Designing a minibinder against a Cyanobium DUF1818 protein

The starting design is a 63-residue minibinder with this sequence: DRIRVRFTFPPENAPRLFAFLERLLARLERTDREGYRQLSAVYERVRERAARGEPATVTFWID

Its target is a DUF1818 family protein from an unclassified Cyanobium, or possibly one domain of it: MEVHEGPGWRLCLDPGRGSFPVLLGGEGWAVELQADEARALAEGCCRLADELAELADRLMPEEEVSLELERGSLWLELEGRPQAWRLRFVLTPGAAARGVEAGWSEVASQSVVAALRQGLAFRADRAWP

Co-folded model of the target and the binder:
Amino acid sequence: MEVHEGPGWRLCLDPGRGSFPVLLGGEGWAVELQADEARALAEGCCRLADELAELADRLMPEEEVSLELERGSLWLELEGRPQAWRLRFVLTPGAAARGVEAGWSEVASQSVVAALRQGLAFRADRAWP
Amino acid sequence: DRIRVRFTFPPENAPRLFAFLERLLARLERTDREGYRQLSAVYERVRERAARGEPATVTFWID
Repeated sequence: MEVHEGPGWRLCLDPGRGSFPVLLGGEGWAVELQADEARALAEGCCRLADELAELADRLMPEEEVSLELERGSLWLELEGRPQAWRLRFVLTPGAAARGVEAGWSEVASQSVVAALRQGLAFRADRAWP
Repeated sequence: DRIRVRFTFPPENAPRLFAFLERLLARLERTDREGYRQLSAVYERVRERAARGEPATVTFWID
């Protein structure tokens, strides 16, 4: 079991937990995710953060930007300014899963992306939970 | 994965918005001819709004 956490966020990776190996949390919320849901969310969050980084040196600090990605049952948005942005997502229910709408503060969002990026890099050497 | 990018510039930032869009257009002209054409139309609309002293919102897609 692997736990990453800080103010306003938590990511717990537990491959031995069965169908829901990932716990993801924010301010006042937590959700257990299936492995494929967690992978999609991690890849999407990192992709949006990478695209923002590509844009950031071309934006003034006060300029607002929104990046939005849809991937299967997942909708992701990164919104804010180059140095201060938030992530939020909607995961629509499948036949066996419940839907989720959640997000993180500006500070938590950057920490969550860092944690997800490490999780993806580590899991590239073995199966993502 | 298709990402929708949206940003808004206040009217006093219009010169930087134009500089940003021109750099993006130059990149797209070399790499994505259809994207270049679409963003050129957006650029013209943004110029018209800036000439009227209005905030400009730009929306485009990247793959």

All structures and binding effects here are computed predictions, with no experimental measurement behind them.

The binder's first strand pairs with a target strand, R4 and R6 making backbone hydrogen bonds to target E68 and S66. Binder I3 nestles among target R47, L48, E51, L67 and L69, while V5 and F7 rest on target L67 and V65. The binder's first helix faces a target helix and its following loop. Each mutant is built on and compared with the template, meaning the best design so far. Edits always refer to the binder.

1. I3K with R16Q makes the modelled interaction weaker. The mutant cannot be placed reliably, so its contacts are unknown. Lysine plausibly suits the leucine-rich site around I3 poorly, but helix residue R16, which lies against target M60, changes too.

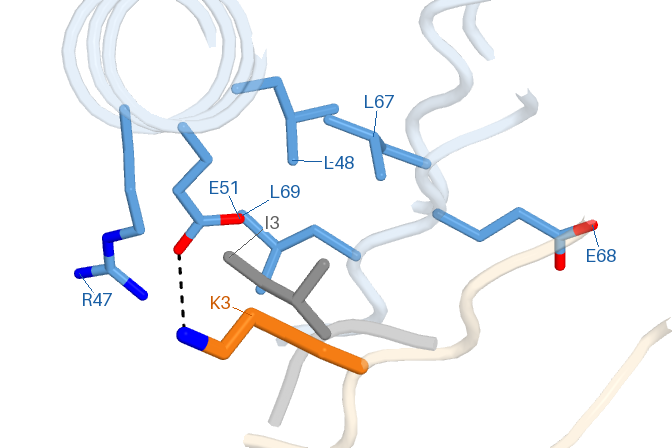
I3K, with the old side chain gray, the new one orange, and target R47, L48, E51, L67, E68 and L69 blue. Here and below, any dashes link polar atoms that lie close in one sampled model; a bond that most other predictions lack is treated as absent in the text.

2. With I3R and R6P, the modelled interaction also gets weaker, and the pose is again uncertain. Arginine brings charge to the same greasy site, while proline removes a backbone NH used in strand pairing. Either could be responsible.

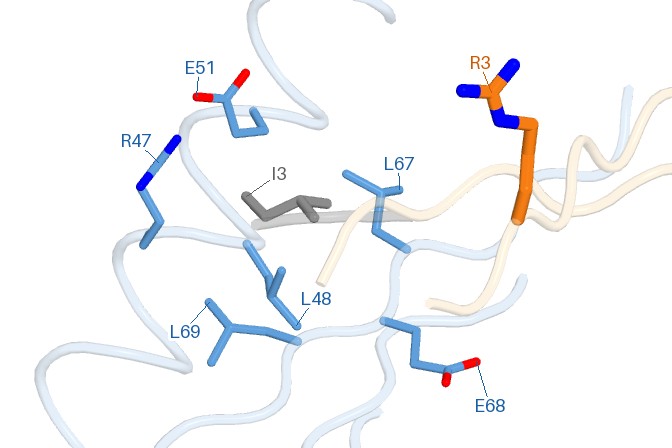
I3R laid onto the template's pose, near target R47, L48, E51, L67 and L69.

3. R6K and F20Y leave the modelled interaction about the same. K6 keeps the bond to target S66, as expected of a backbone contact. On the helix, Y20 retains packing against target L55 and R58 and adds E54, but the mutant shows no net benefit and is set aside.

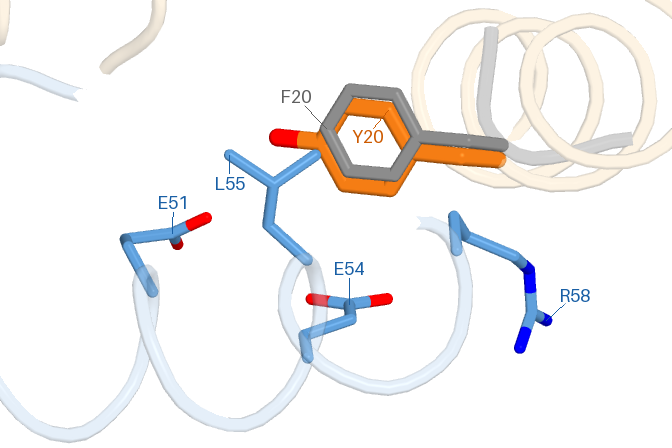
F20Y beside target E51, E54, L55 and R58, with the old binder laid onto the new pose.

4. D1T with F20M brings no clear change in the modelled interaction. At the binder's tip, T1 stays against target L69 but loses the salt bridge to R71. M20 keeps target R58 and lets go of L55. Neither lost contact seems essential in this template.

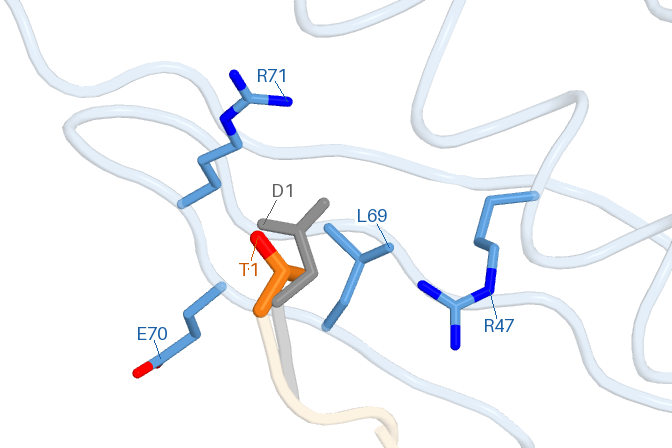
D1T near target R47, L69, E70 and R71.

5. The modelled interaction holds steady under F7Y, F20K and R23Q. Strand residue 7 shifts from target V65 to E63, and K20 trades aromatic packing for a hydrogen bond to the backbone of target R58. Q23 removes a positive charge near that same arginine, so gains and losses may cancel.

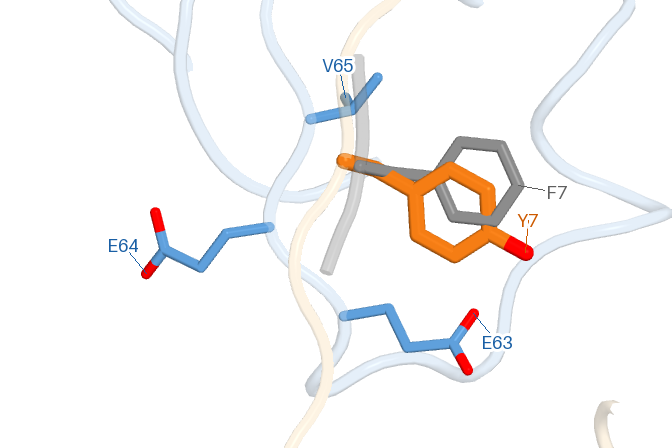
F7Y near target E63, E64 and V65.

6. F9I and P10L make the modelled interaction stronger, and this mutant becomes the template. At the strand's end, I9 only grazes target L59 and E63, whereas F9 rests on E63. The next residue, previously without a lasting contact, now packs against target E62 and E63 and makes a backbone hydrogen bond to E63. Replacing proline frees a backbone NH, a plausible explanation, although neither edit is tested alone.

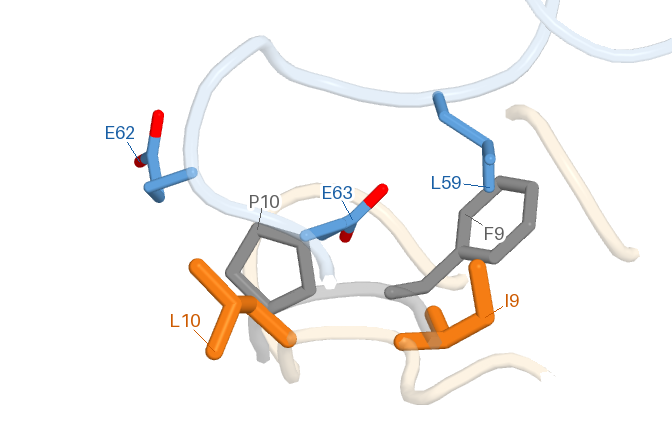
P10L and F9I near target L59, E62 and E63, with the old binder laid onto the new pose.

7. D1E, F20Y and L24K together give a stronger modelled interaction, and all are carried forward. E1 preserves the salt bridge to target R71. Where F20 meets only target R58, Y20 also covers E51, E54 and L55 and hydrogen-bonds to E51. K24 turns a helix position with no regular partner into salt bridges with target E51 and E54, and binder R23 now pairs with E54 too. The helix appears to complement this acidic patch better.

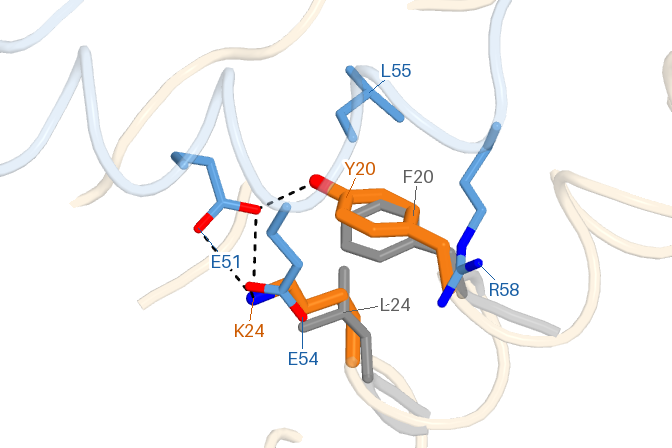
F20Y and L24K near target E51, E54, L55 and R58, with the old binder laid onto the new pose.

8. After E1K and I3T, the modelled interaction is far weaker. K1 still touches target R71 but cannot form a salt bridge with it. Threonine, smaller and more polar than isoleucine, only skims the site where I3 meets target R47, L48, L67 and L69. Since mutant 4 tolerates losing that salt bridge, the lost packing is the likelier cause.

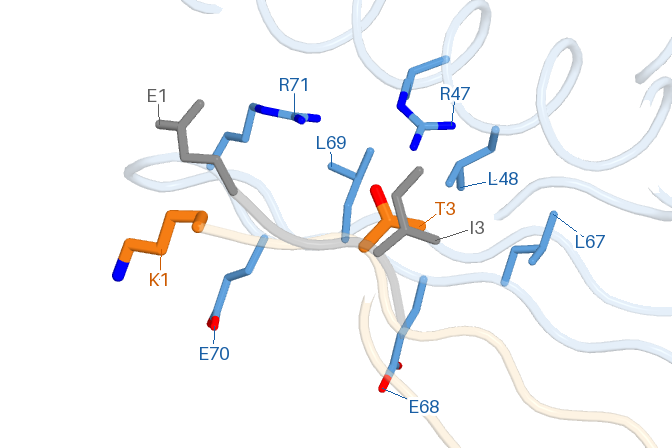
I3T and E1K near target R47, L48, L67, L69 and R71.

9. V5W alone makes the modelled interaction much weaker. Valine touches just target L67, while tryptophan also reaches E51, L52, L55 and V65. More contact need not mean a better fit: the large ring probably crowds the space between the target's helix and strand.

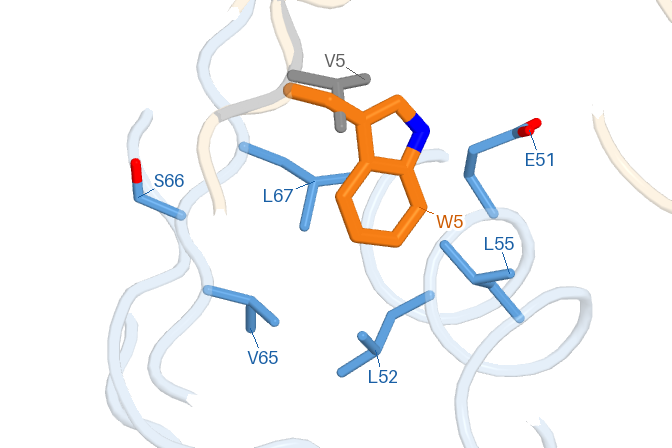
V5W among target E51, L52, L55, V65 and L67.

10. I9Y, L10F and D63Q have little effect on the modelled interaction, so the template stays. Residue 9 remains marginal. F10 keeps the backbone bond to target E63 and adds packing against M60, E62 and E63, while the binder's terminal Q63 keeps its backbone bond to target R47. Backbone contacts may matter more here than side-chain identity.

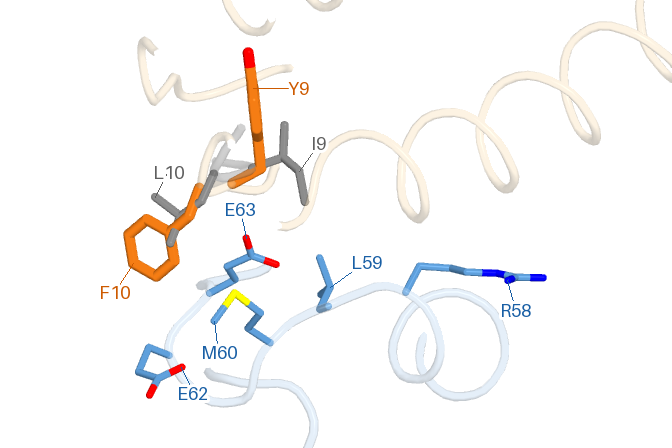
L10F and I9Y near target R58, L59, M60, E62 and E63.

11. E1A with Y20F weakens the modelled interaction. A1 touches target L69 in place of the salt bridge to R71. Without its hydroxyl, residue 20 loses the hydrogen bond to target E51 and rests only on R58. Tyrosine may be useful chiefly when it makes that bond, which is absent in mutant 3, but the accompanying edit prevents a firm conclusion.

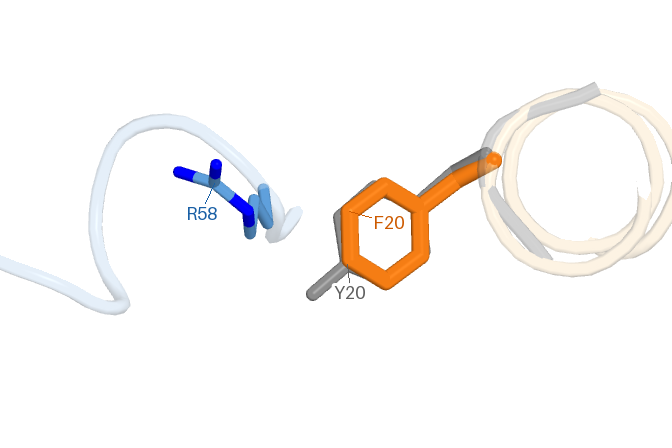
Y20F beside target R58, with the old binder laid onto the new pose.

12. R4D leaves the modelled interaction essentially unchanged and is not kept. A salt bridge to target E68 gives way to neighbouring negative charges, yet the backbone bond to E68 survives, and binder I3 gains contact with target E51. Strand pairing seems to count for more than charge at this position.

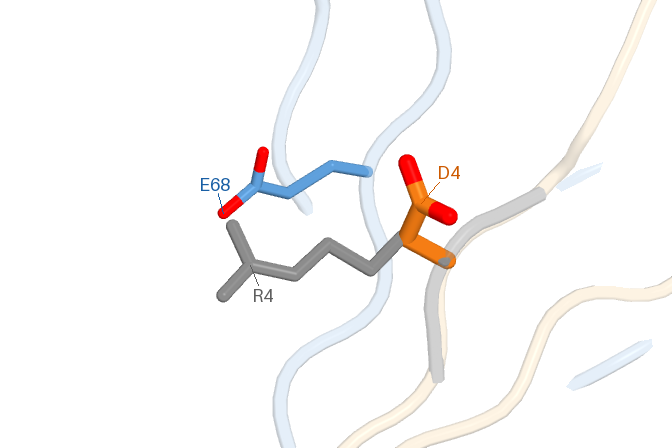
R4D beside target E68.

13. With R16K and L17R, the modelled interaction becomes far weaker. K16 stays against target R58 but loses the hydrogen bond to the backbone of D57. Helix residue 17, previously at the fringe, now reaches target L59 and forms a salt bridge with E63. Meanwhile binder F7 loses target L55 and L59, and binder L10 loses its bond to target E63. The long arginine may be displacing more useful contacts.

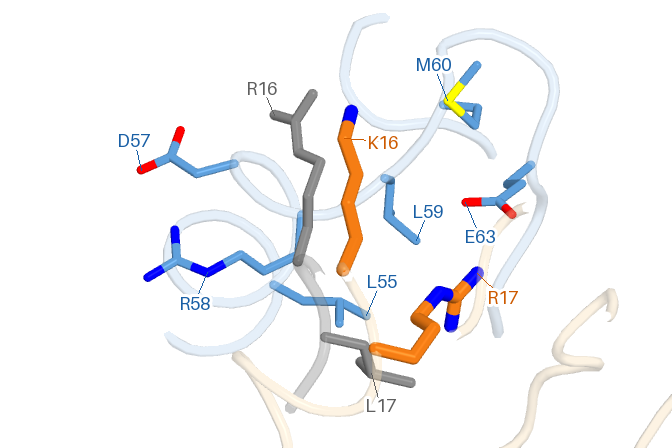
R16K and L17R near target L55, D57, R58, L59 and E63.

14. R6D, I9Y and K24F greatly weaken the modelled interaction. D6 keeps its backbone bond to target S66 but puts negative charge near E68, which loses its salt bridge with binder R4. F24 gives up the salt bridges to target E51 and E54, and residue 9 stays marginal. Because mutant 10 tolerates I9Y, suspicion falls on the two charge changes.

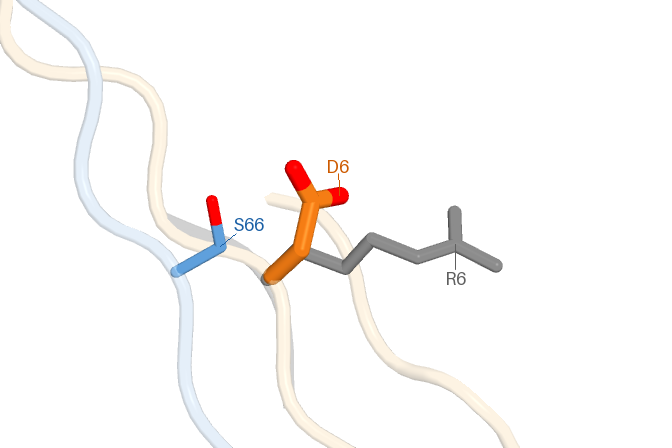
R6D beside target S66.

15. R6T, L10Q and R16V produce about the same modelled interaction, and none is adopted. T6 still pairs with target S66. Q10 loses the backbone bond to target E63, and V16 exchanges the bond to target D57 for contact with L59 while keeping R58. Those lost bonds therefore look dispensable here, and are unlikely to explain mutant 13 by themselves.

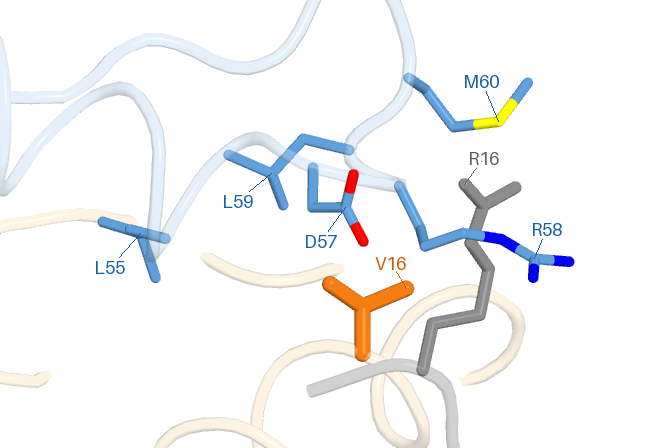
R16V near target L55, D57, R58, L59 and M60.

16. A19G strengthens the modelled interaction and joins the template. Neither alanine nor glycine at this helix position makes lasting contact with the target, so the contacts do not explain the gain.

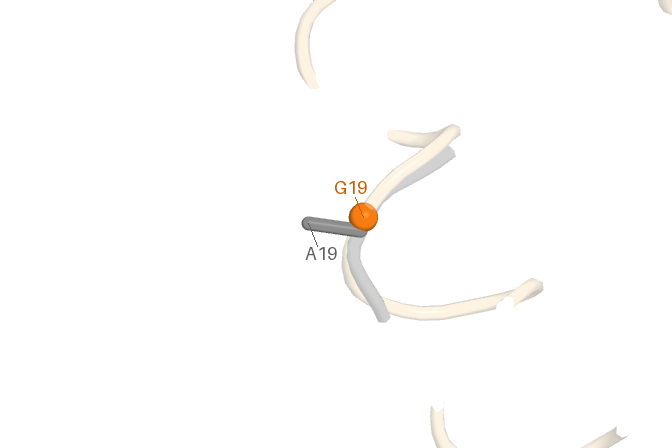
A19G, with no target residue close enough to draw.

17. A far weaker modelled interaction follows I3A and N13D. Alanine keeps only target L69, losing R47, L48 and L67. On the helix, D13 stays against target M60 but replaces a hydrogen bond to E63 with a like charge beside it. Both changes plausibly hurt, and a new backbone bond between binder R2 and target E70 does not make up for them.

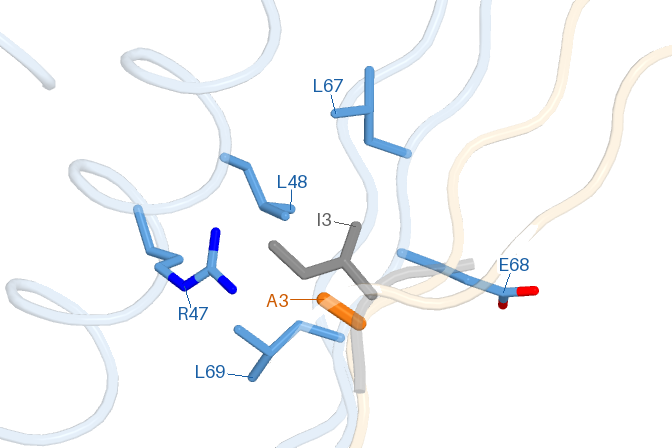
I3A near target R47, L48, L67, E68 and L69.

18. R2I and L17I make the modelled interaction stronger, and both are kept. Loop residue 2 only brushes the target strand before and after. I17 settles against target R58, which leucine hardly reaches, and binder T8 gains a backbone bond to target E64. Closer helix packing and longer strand pairing may both contribute, but the edits cannot be separated.

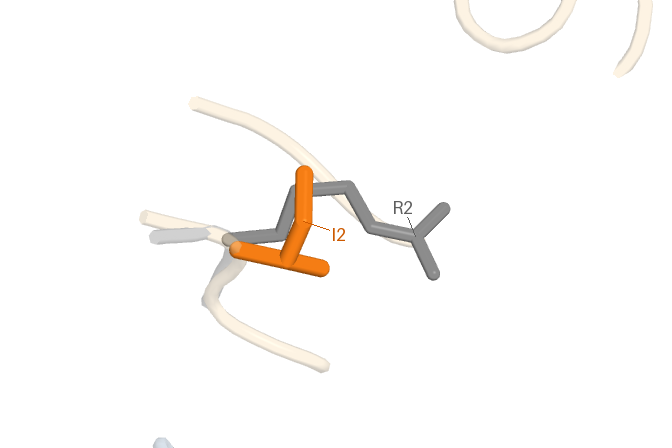
R2I, with no target residue close enough to draw.

Mutant 18 is the best design overall, with a confidently predicted interface and a far stronger modelled interaction than the start. It carries D1E, R2I, F9I, P10L, L17I, A19G, F20Y and L24K.

Final sequence: EIIRVRFTILPENAPRIFGYLERKLARLERTDREGYRQLSAVYERVRERAARGEPATVTFWID

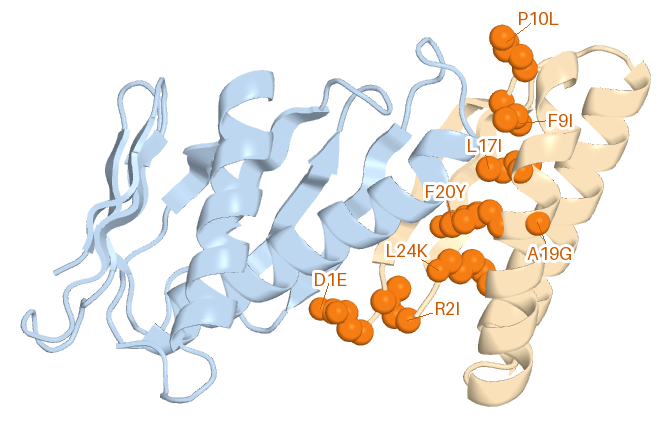
The final complex, with the target pale blue, the binder pale orange and side chains that differ from the start as orange spheres.

The predictions favor a binder that pairs its first strand with target E68, S66 and E64 through the backbone of positions 4, 6 and 8. Side chains at 4 and 6 have some freedom, while the packing positions look more demanding. Isoleucine at 3 suits the site around target L48 and L69, and compact valine at 5 suits target L67. Binder F7 extends this hydrophobic row to target L55 and V65.

Against the target's loop, the favored design has leucine in place of proline at 10 and a neutral hydrogen-bonding asparagine at 13. Against the target's helix, it has isoleucine at 17, with tyrosine at 20 and positive side chains at 23 and 24 facing the acidic patch of target E51 and E54. Glycine at 19 is favored for no evident interface reason.

The clearest thing to avoid is tryptophan's bulk at 5. The predictions also disfavor charged or small residues at 3, proline or aspartate at 6, aspartate at 13, arginine at 17 and phenylalanine in place of lysine at 24, though each of these is seen only alongside other edits.